# Antibody mutations against a Hymenobacter DUF4296 domain-containing protein

Target, a DUF4296 domain-containing protein from Hymenobacter: MKNRFVLLLFLLSGIVGACQKPEDVVPPRQLVPQNKMVSLLADIHILESRVDAAALPTDSARALFRQQQQQLFKRYDVTDSSFRQSYRYYAVHGKDLDDIYKTVVDTLSKREIRLGGHPE

Starting antibody Fv, numbered sequentially along each chain: VH: QVQLQQSGPRLVRPSQTLSLTCAISGDSISSRNSLSSWIRQSPSRGLEWLGRTHLYYSRRDDYAVSVKSRITVNPDTSRNQFTLQLNSVTPEDTALYYCARERRRFQFFPSFVDYWGQGTLVTVSS VL: QSALTQPASVSGSPGQSITISCTGTSSDVGRDDYVSWYQQHPDKAPKVLLYEVNVRASGVSSRFSGSKSGNTASLTISGLQAEDQADYHCSSYARGITIVFGGGTKLTVL

The two are predicted to dock like this:
Amino acid sequence: MKNRFVLLLFLLSGIVGACQKPEDVVPPRQLVPQNKMVSLLADIHILESRVDAAALPTDSARALFRQQQQQLFKRYDVTDSSFRQSYRYYAVHGKDLDDIYKTVVDTLSKREIRLGGHPE
Amino acid sequence: QVQLQQSGPRLVRPSQTLSLTCAISGDSISSRNSLSSWIRQSPSRGLEWLGRTHLYYSRRDDYAVSVKSRITVNPDTSRNQFTLQLNSVTPEDTALYYCARERRRFQFFPSFVDYWGQGTLVTVSS
Amino acid sequence: QSALTQPASVSGSPGQSITISCTGTSSDVGRDDYVSWYQQHPDKAPKVLLYEVNVRASGVSSRFSGSKSGNTASLTISGLQAEDQADYHCSSYARGITIVFGGGTKLTVL
Repeated sequence: MKNRFVLLLFLLSGIVGACQKPEDVVPPRQLVPQNKMVSLLADIHILESRVDAAALPTDSARALFRQQQQQLFKRYDVTDSSFRQSYRYYAVHGKDLDDIYKTVVDTLSKREIRLGGHPE
Repeated sequence: QVQLQQSGPRLVRPSQTLSLTCAISGDSISSRNSLSSWIRQSPSRGLEWLGRTHLYYSRRDDYAVSVKSRITVNPDTSRNQFTLQLNSVTPEDTALYYCARERRRFQFFPSFVDYWGQGTLVTVSS
Repeated sequence: QSALTQPASVSGSPGQSITISCTGTSSDVGRDDYVSWYQQHPDKAPKVLLYEVNVRASGVSSRFSGSKSGNTASLTISGLQAEDQADYHCSSYARGITIVFGGGTKLTVL
């Protein structure tokens, strides 16, 4: 595994969630805390890479991703709704999503290096 | 901000290939959460999504079943453009064609169209 | 061809509220919360109003709101204004890959 998946990930934050002002976004009842959000997002991006590398037809890739993503949500005690609402909340509230993704990028770089990837 | 500018012919004869070009400014065609797509509009069928391409990780193309055998959406990253090719056109392909940008949160999540080109009315006629 | 069903036209007076419905199936509108709404003025390209059922796009007035119940999504426009006179299109993801549109609704402001 030669590629640095983290370094190939470009800036994600603020793209969709930045469409609303903070006063228009209701805080979710069960906000996913930032540290948990970091770990969950890192695992989602790893899952994206693994599913894409399997070279499946698009329907099969999306079905596998959905199945495995639901397992991630269960592991983190998170619902699809609470995740989507928390993501939007952080994206709208200043630079919160940017701060989260800075840590996500660091986390993914460490995991890639330990898995034997080149620099990398 | 993000703008999509279309170009291409307005008259195409039956059995020929329809080719349209879309130039994007204000964003990269290869950004992680962006997809490049084509949509057409006609009085009889309304808005009809034709297909998309995206380039992050590996290239993936999705096409509507109705046109899948005849359509290609090709990116040109060096010019920040993408094209529609629709082969073997008939008068039923007469429509107003839009290029579009789709956005999504993650690679396998559903998307929505957030920007549309100005539209190109293409007539397929002898 | 999983066309979404919208009323062909609706009308309202300035200051009133109107609602436009968009009905699909359990394999599109009813499957996930990925319904979008687009406004299209005559001779103009569509413009996104809402995505993910109820999230307003940048610069869209809070007079526009969205909801979904079962296989039916709804767009509500409150405080109707003359510039709201346009065509309104819904869309949904279908079978996890494609986008399908409704037939469109012409809103007339009288």

All structures and effects on binding described here are computed predictions, not measurements.

## Step 1: heavy-chain Y56T and F106I, light-chain D32E

What happens when heavy-chain Y56T (CDR-H2) and F106I (CDR-H3) are combined with light-chain D32E (CDR-L1)?

Result: The combination is expected to hurt, so the starting design remains the incumbent. Heavy-chain Y56 originally rests on target L9, heavy-chain F106 nestles among target L41, I44, H45, E48, F83 and Y87, and light-chain D32 forms a salt bridge with target R66. Isoleucine may underfill that largely hydrophobic pocket, but the variant cannot be placed reliably and no mutation can be blamed individually.

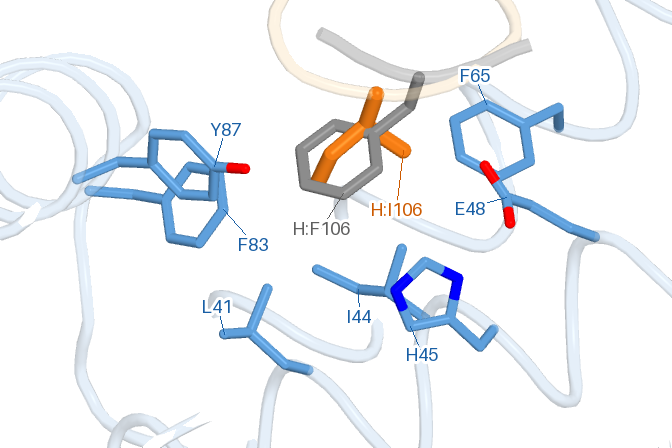
Heavy-chain F106I, old side chain in gray and new in orange, with target residues including L41, I44, F83 and Y87 in blue. The close-ups each come from a single predicted structure, whose polar contacts are dashed; the text counts only contacts that most of the models share.

## Step 2: heavy-chain F108L

How does F108L, an aromatic-to-aliphatic exchange in CDR-H3, fare?

Result: It is expected to hurt badly and is dropped. The phenylalanine lies against target E48, V51, D52, A61, R62 and F65, all in helices. With leucine, no dependable binding position emerges, suggesting that this surface needs the broad, flat ring.

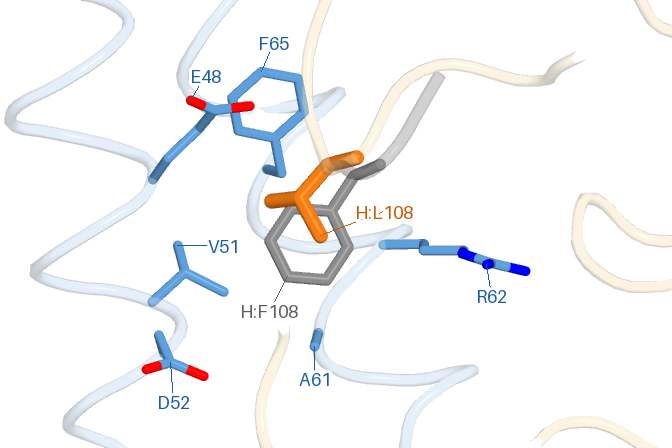
Heavy-chain F108L with target E48, V51, D52, A61, R62 and F65.

## Step 3: light-chain S58E

What does adding a negative charge to CDR-L2 through S58E do?

Result: Little change is expected, and the incumbent stays. Serine sits against target C19, with a hydrogen bond between their backbones. Glutamate keeps no lasting contact, and the antibody shifts. The C19 contact therefore seems dispensable here.

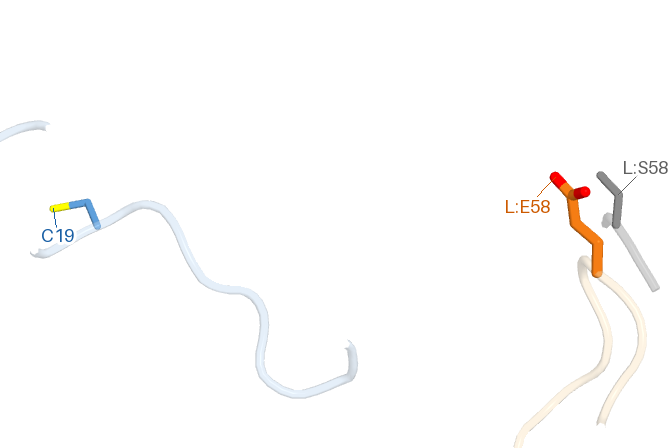
Light-chain S58E with target C19.

## Step 4: light-chain I97G

What follows when I97G removes a side chain from CDR-L3?

Result: This mutation is expected to help greatly, and the variant becomes the incumbent. Isoleucine presses on target D59, whereas glycine only grazes D59 and R62. As the antibody repositions, light-chain E52 gains a salt bridge to target R84, heavy-chain R105 meets that same arginine, and heavy-chain R60 hydrogen-bonds to target T58. Heavy-chain R104 also escapes the like charge of target R62. Removing hydrophobic bulk from a charged patch plausibly lets the other loops settle better.

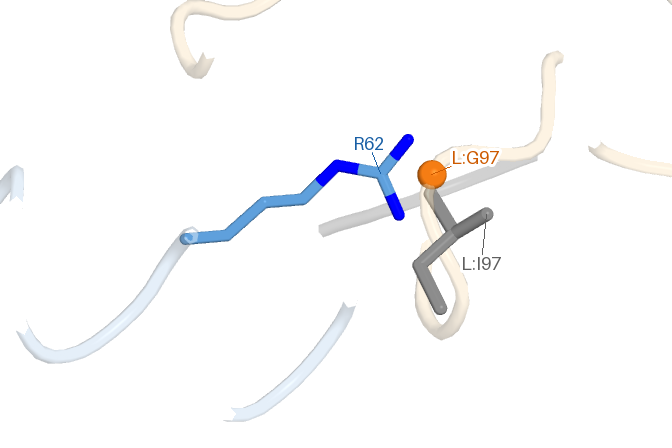
Light-chain I97G with target R62, the old binder superimposed on the new pose.

## Step 5: heavy-chain Y57T

Y57T keeps a hydroxyl in CDR-H2 but removes the ring. What is the effect?

Result: Threonine is expected to hurt, so tyrosine stays. Tyrosine covers target E48, S49 and D52, while threonine scarcely reaches D52. The antibody moves, and heavy-chain R60 loses its bonds to target D52 and T58. The ring probably helps seat this loop against the helix.

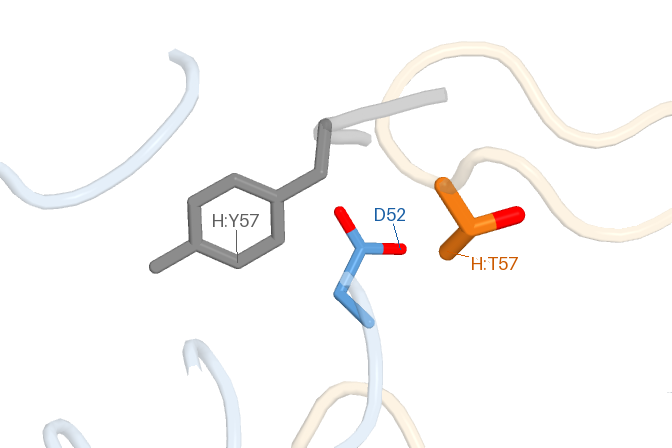
Heavy-chain Y57T with target D52, the old binder superimposed on the new pose.

## Step 6: heavy-chain R32T

How does the design respond to R32T, which puts a short, neutral residue in CDR-H1?

Result: R32T is expected to hurt severely and is rejected. In the incumbent, arginine only brushes target H45 and L115. Threonine has no stable partner, and the pose changes. Such faint contacts do not explain so large a loss.

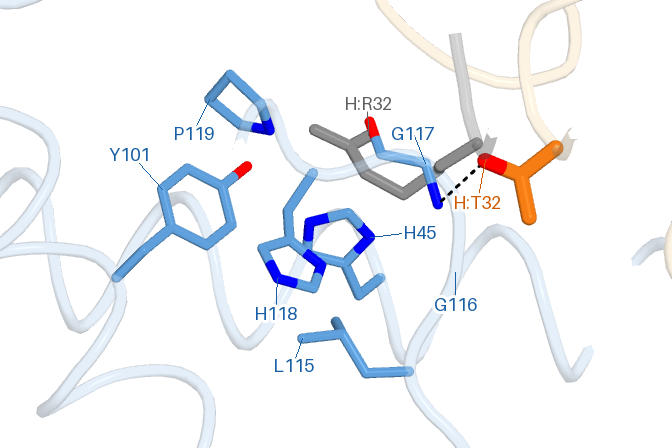
Heavy-chain R32T with target H45, Y101 and L115 through P119.

## Step 7: heavy-chain H54N

What comes of H54N, which trades an imidazole for an amide in CDR-H2?

Result: The exchange is expected to be roughly neutral and is not carried forward. Neither residue engages the target consistently. In the shifted pose, target D52 loses a hydrogen bond to heavy-chain Q107 and gains one to the backbone of heavy-chain S58, perhaps an even trade.

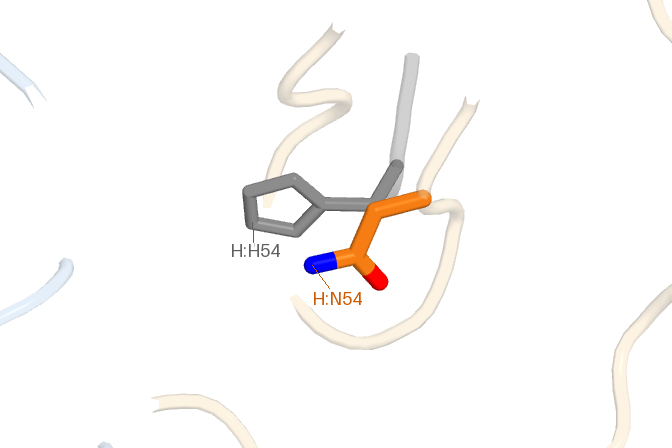
Heavy-chain H54N, with no target residue near enough to draw.

## Step 8: heavy-chain Q107L, light-chain Y51H and E52D

How do heavy-chain Q107L (CDR-H3) and light-chain Y51H (framework) and E52D (CDR-L2) act together?

Result: They are expected to hurt considerably, and none is kept. Heavy-chain L107 retains the backbone hydrogen bond to target E48, but lays a nonpolar side chain against target D52, where glutamine makes a hydrogen bond. On the light chain, the shorter D52 loses glutamate's salt bridges to target R84 and R88, while position 51 has no persistent contact either way. Either polar loss could contribute.

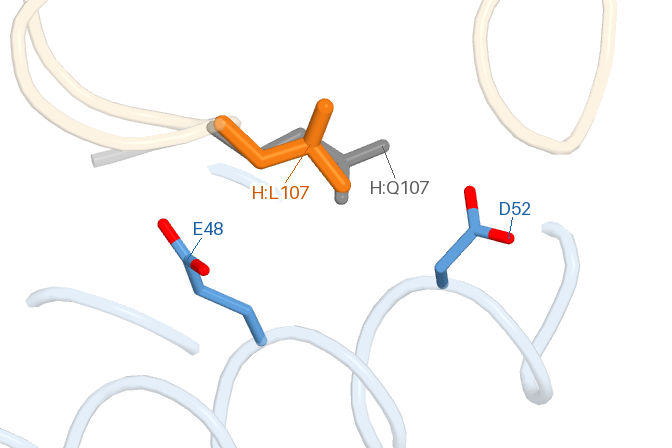
Heavy-chain Q107L with target E48 and D52.

## Step 9: light-chain G97Q

What if G97Q gives this CDR-L3 position a polar side chain?

Result: Glycine stays, because glutamine is expected to hurt. It gains packing against target T58 and R62, but the charges around R62 rearrange: a salt bridge from light-chain D32 replaces that from heavy-chain D62, and the positive light-chain R31 draws near. Since glycine outranks both isoleucine and glutamine, small size or backbone flexibility seems to matter here.

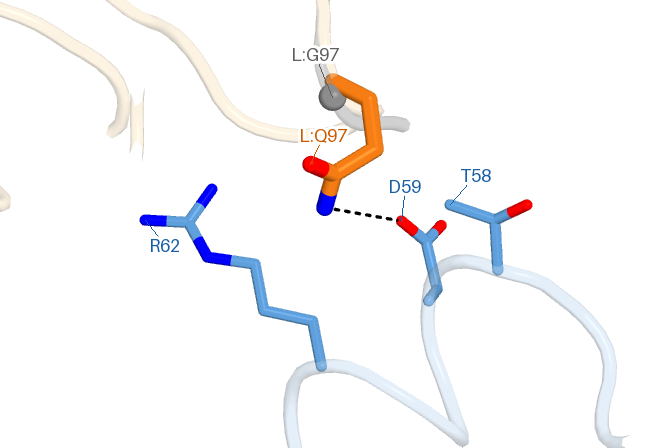
Light-chain G97Q with target T58, D59 and R62.

## Step 10: heavy-chain R103L, light-chain E52I and G96A

Heavy-chain R103L (CDR-H3) and light-chain E52I (CDR-L2) and G96A (CDR-L3) all add nonpolar character. What is the outcome?

Result: The set is expected to hurt, leaving the incumbent in place. Light-chain I52 leans on target R88 but cannot form salt bridges with it or R84. Light-chain A96 loses glycine's backbone hydrogen bond to target R62, and heavy-chain position 103 has no steady partner before or after. The lost polar bonds are likely contributors, although their effects cannot be separated and the pose also moves.

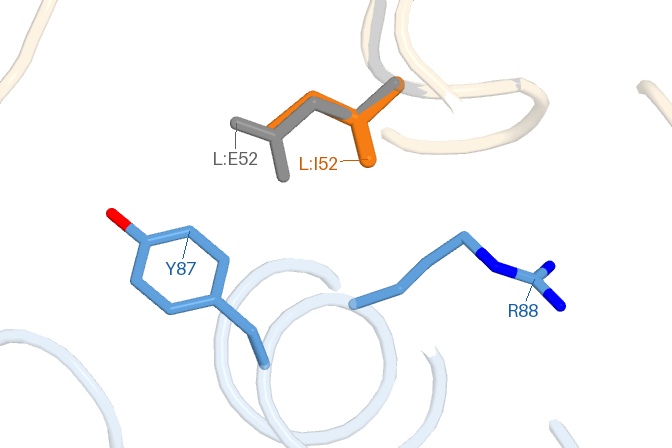
Light-chain E52I with target Y87 and R88, the old binder superimposed on the new pose.

## Step 11: light-chain E52S

What does E52S, in CDR-L2, do on its own?

Result: It is expected to hurt sharply and is discarded. Serine gives up the salt bridges to target R84 and R88, finds no replacement, and the antibody shifts. Taken with the aspartate and isoleucine variants, this suggests that the position needs both negative charge and glutamate's reach.

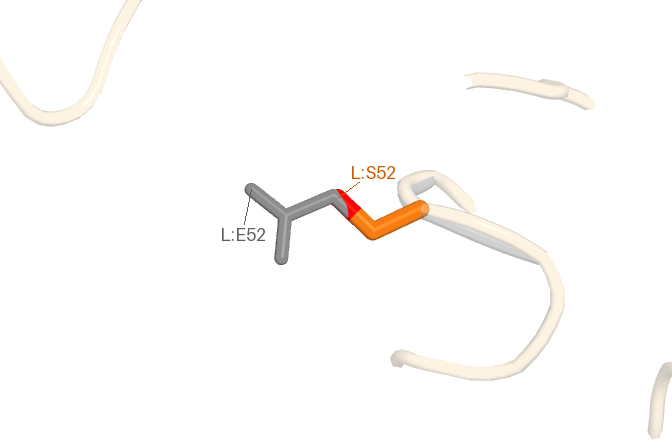
Light-chain E52S, the old binder superimposed on the new pose, with no target residue near enough to draw.

## Step 12: heavy-chain R32H

How does a small aromatic ring, introduced by R32H, suit CDR-H1?

Result: Histidine is expected to hurt, so arginine remains. The ring settles against target F10 in place of arginine's light touch on target H45 and L115, and heavy-chain R60 loses its hydrogen bond to target T58. As with threonine, insufficient reach is a possible cause.

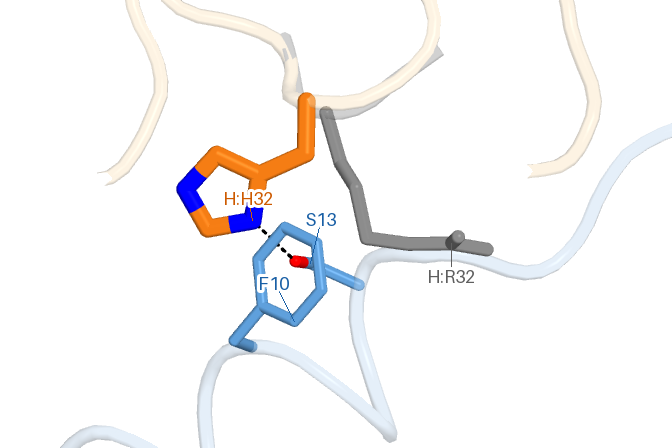
Heavy-chain R32H with target F10 and S13, the old binder superimposed on the new pose.

## Step 13: heavy-chain R105Y

What changes when R105Y replaces a positive charge in CDR-H3 with a phenol ring?

Result: Tyrosine is expected to help, and this variant takes over as incumbent. Arginine touches target R84 and sits close to the like charge of target R88. Tyrosine lies against target F83, R84 and Y87 and hydrogen-bonds to R88. The gain probably combines relief from repulsion with wider packing.

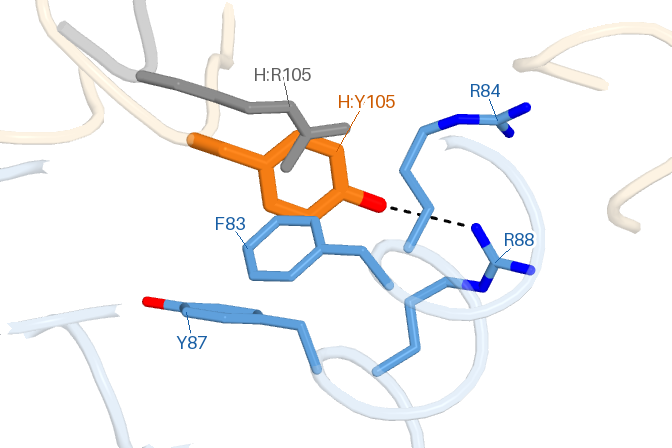
Heavy-chain R105Y with target F83, R84, Y87 and R88.

## Step 14: heavy-chain Y57G and Q107L, light-chain Y34D

Where do heavy-chain Y57G (CDR-H2) and Q107L (CDR-H3), with light-chain Y34D (CDR-L1), leave the design?

Result: Together they are expected to hurt a great deal, and the incumbent stands. Heavy-chain G57 forfeits nearly all of tyrosine's contact with target E48, S49 and D52, and heavy-chain L107 again lacks the hydrogen bond to target D52. Light-chain Y34D exchanges packing on target R84 for a salt bridge to target R62, which loses its pairing with heavy-chain D62 as the antibody moves. The losses around target D52 echo earlier steps, but no single cause is isolated.

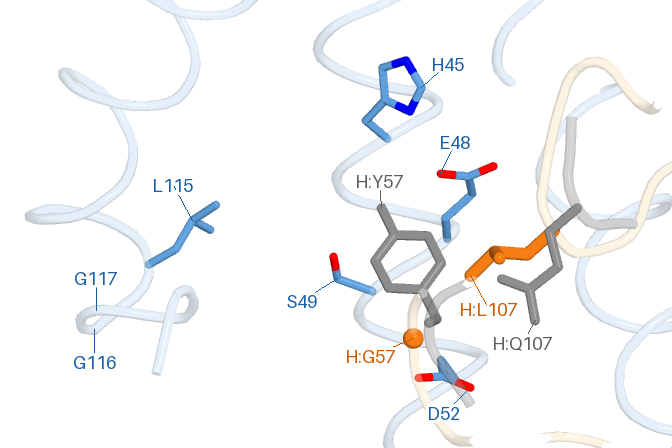
Heavy-chain Y57G and Q107L with target residues including H45, E48, S49 and D52.

## Step 15: heavy-chain R32Y, F109E and F112I

What is the joint effect of R32Y in CDR-H1 with F109E and F112I in CDR-H3?

Result: The trio is expected to help and enters the incumbent. Heavy-chain Y32 rests on target H45, as arginine does in the previous incumbent, and replaces a salt bridge to target E48 with a hydrogen bond. Heavy-chain E109 keeps contact with target F65, turns packing on target Q69 into a hydrogen bond, and adds a salt bridge to target R84. Heavy-chain position 112 has no lasting contact in either form. Tyrosine's reach and glutamate's charge both look suitable, but the credit belongs to the group.

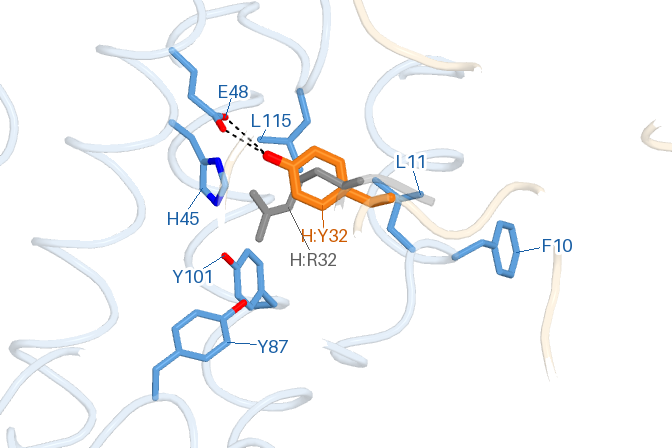
Heavy-chain R32Y with target residues including H45, E48, Y87 and Y101.

## The resulting design

The best design carries light-chain I97G and heavy-chain R32Y, R105Y, F109E and F112I, which together are expected to help greatly relative to the start. Its interface is predicted with confidence.

Final sequence: VH: QVQLQQSGPRLVRPSQTLSLTCAISGDSISSYNSLSSWIRQSPSRGLEWLGRTHLYYSRRDDYAVSVKSRITVNPDTSRNQFTLQLNSVTPEDTALYYCARERRYFQFEPSIVDYWGQGTLVTVSS VL: QSALTQPASVSGSPGQSITISCTGTSSDVGRDDYVSWYQQHPDKAPKVLLYEVNVRASGVSSRFSGSKSGNTASLTISGLQAEDQADYHCSSYARGGTIVFGGGTKLTVL

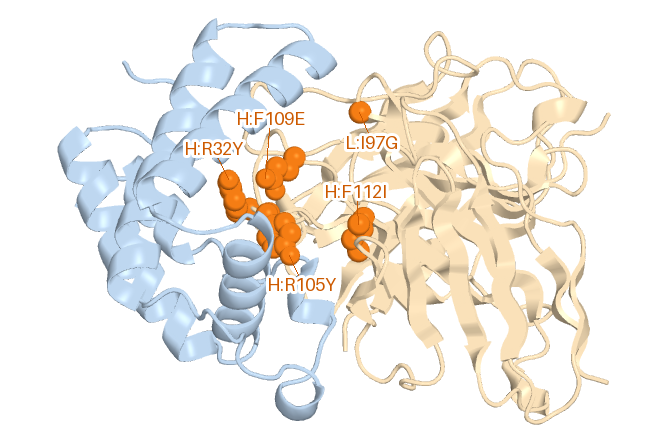
The final complex, with the target in pale blue, the binder in pale orange and side chains that differ from the start as orange spheres.

## What this target wants

The predictions favor an aromatic CDR-H3 core against the target's helices. On the heavy chain, that means F106 near target L41, I44 and F83, F108 across target V51, A61 and F65, and Y105 beside target Y87 and R88. Around the acidic target E48 and D52, they favor long side chains able to hydrogen-bond: heavy-chain Y57, Y32 and Q107, although the latter two are assessed only in combinations.

Target R84 and R88 appear to want acids with enough reach, most clearly light-chain E52 and possibly heavy-chain E109. Light-chain position 97, near target D59 and R62, does best as glycine.

The predictions argue against shrinking the interface rings at heavy-chain 57 and 108, putting shorter residues at heavy-chain 32, restoring arginine at heavy-chain 105, removing the charge of light-chain E52, or adding bulk at light-chain 97.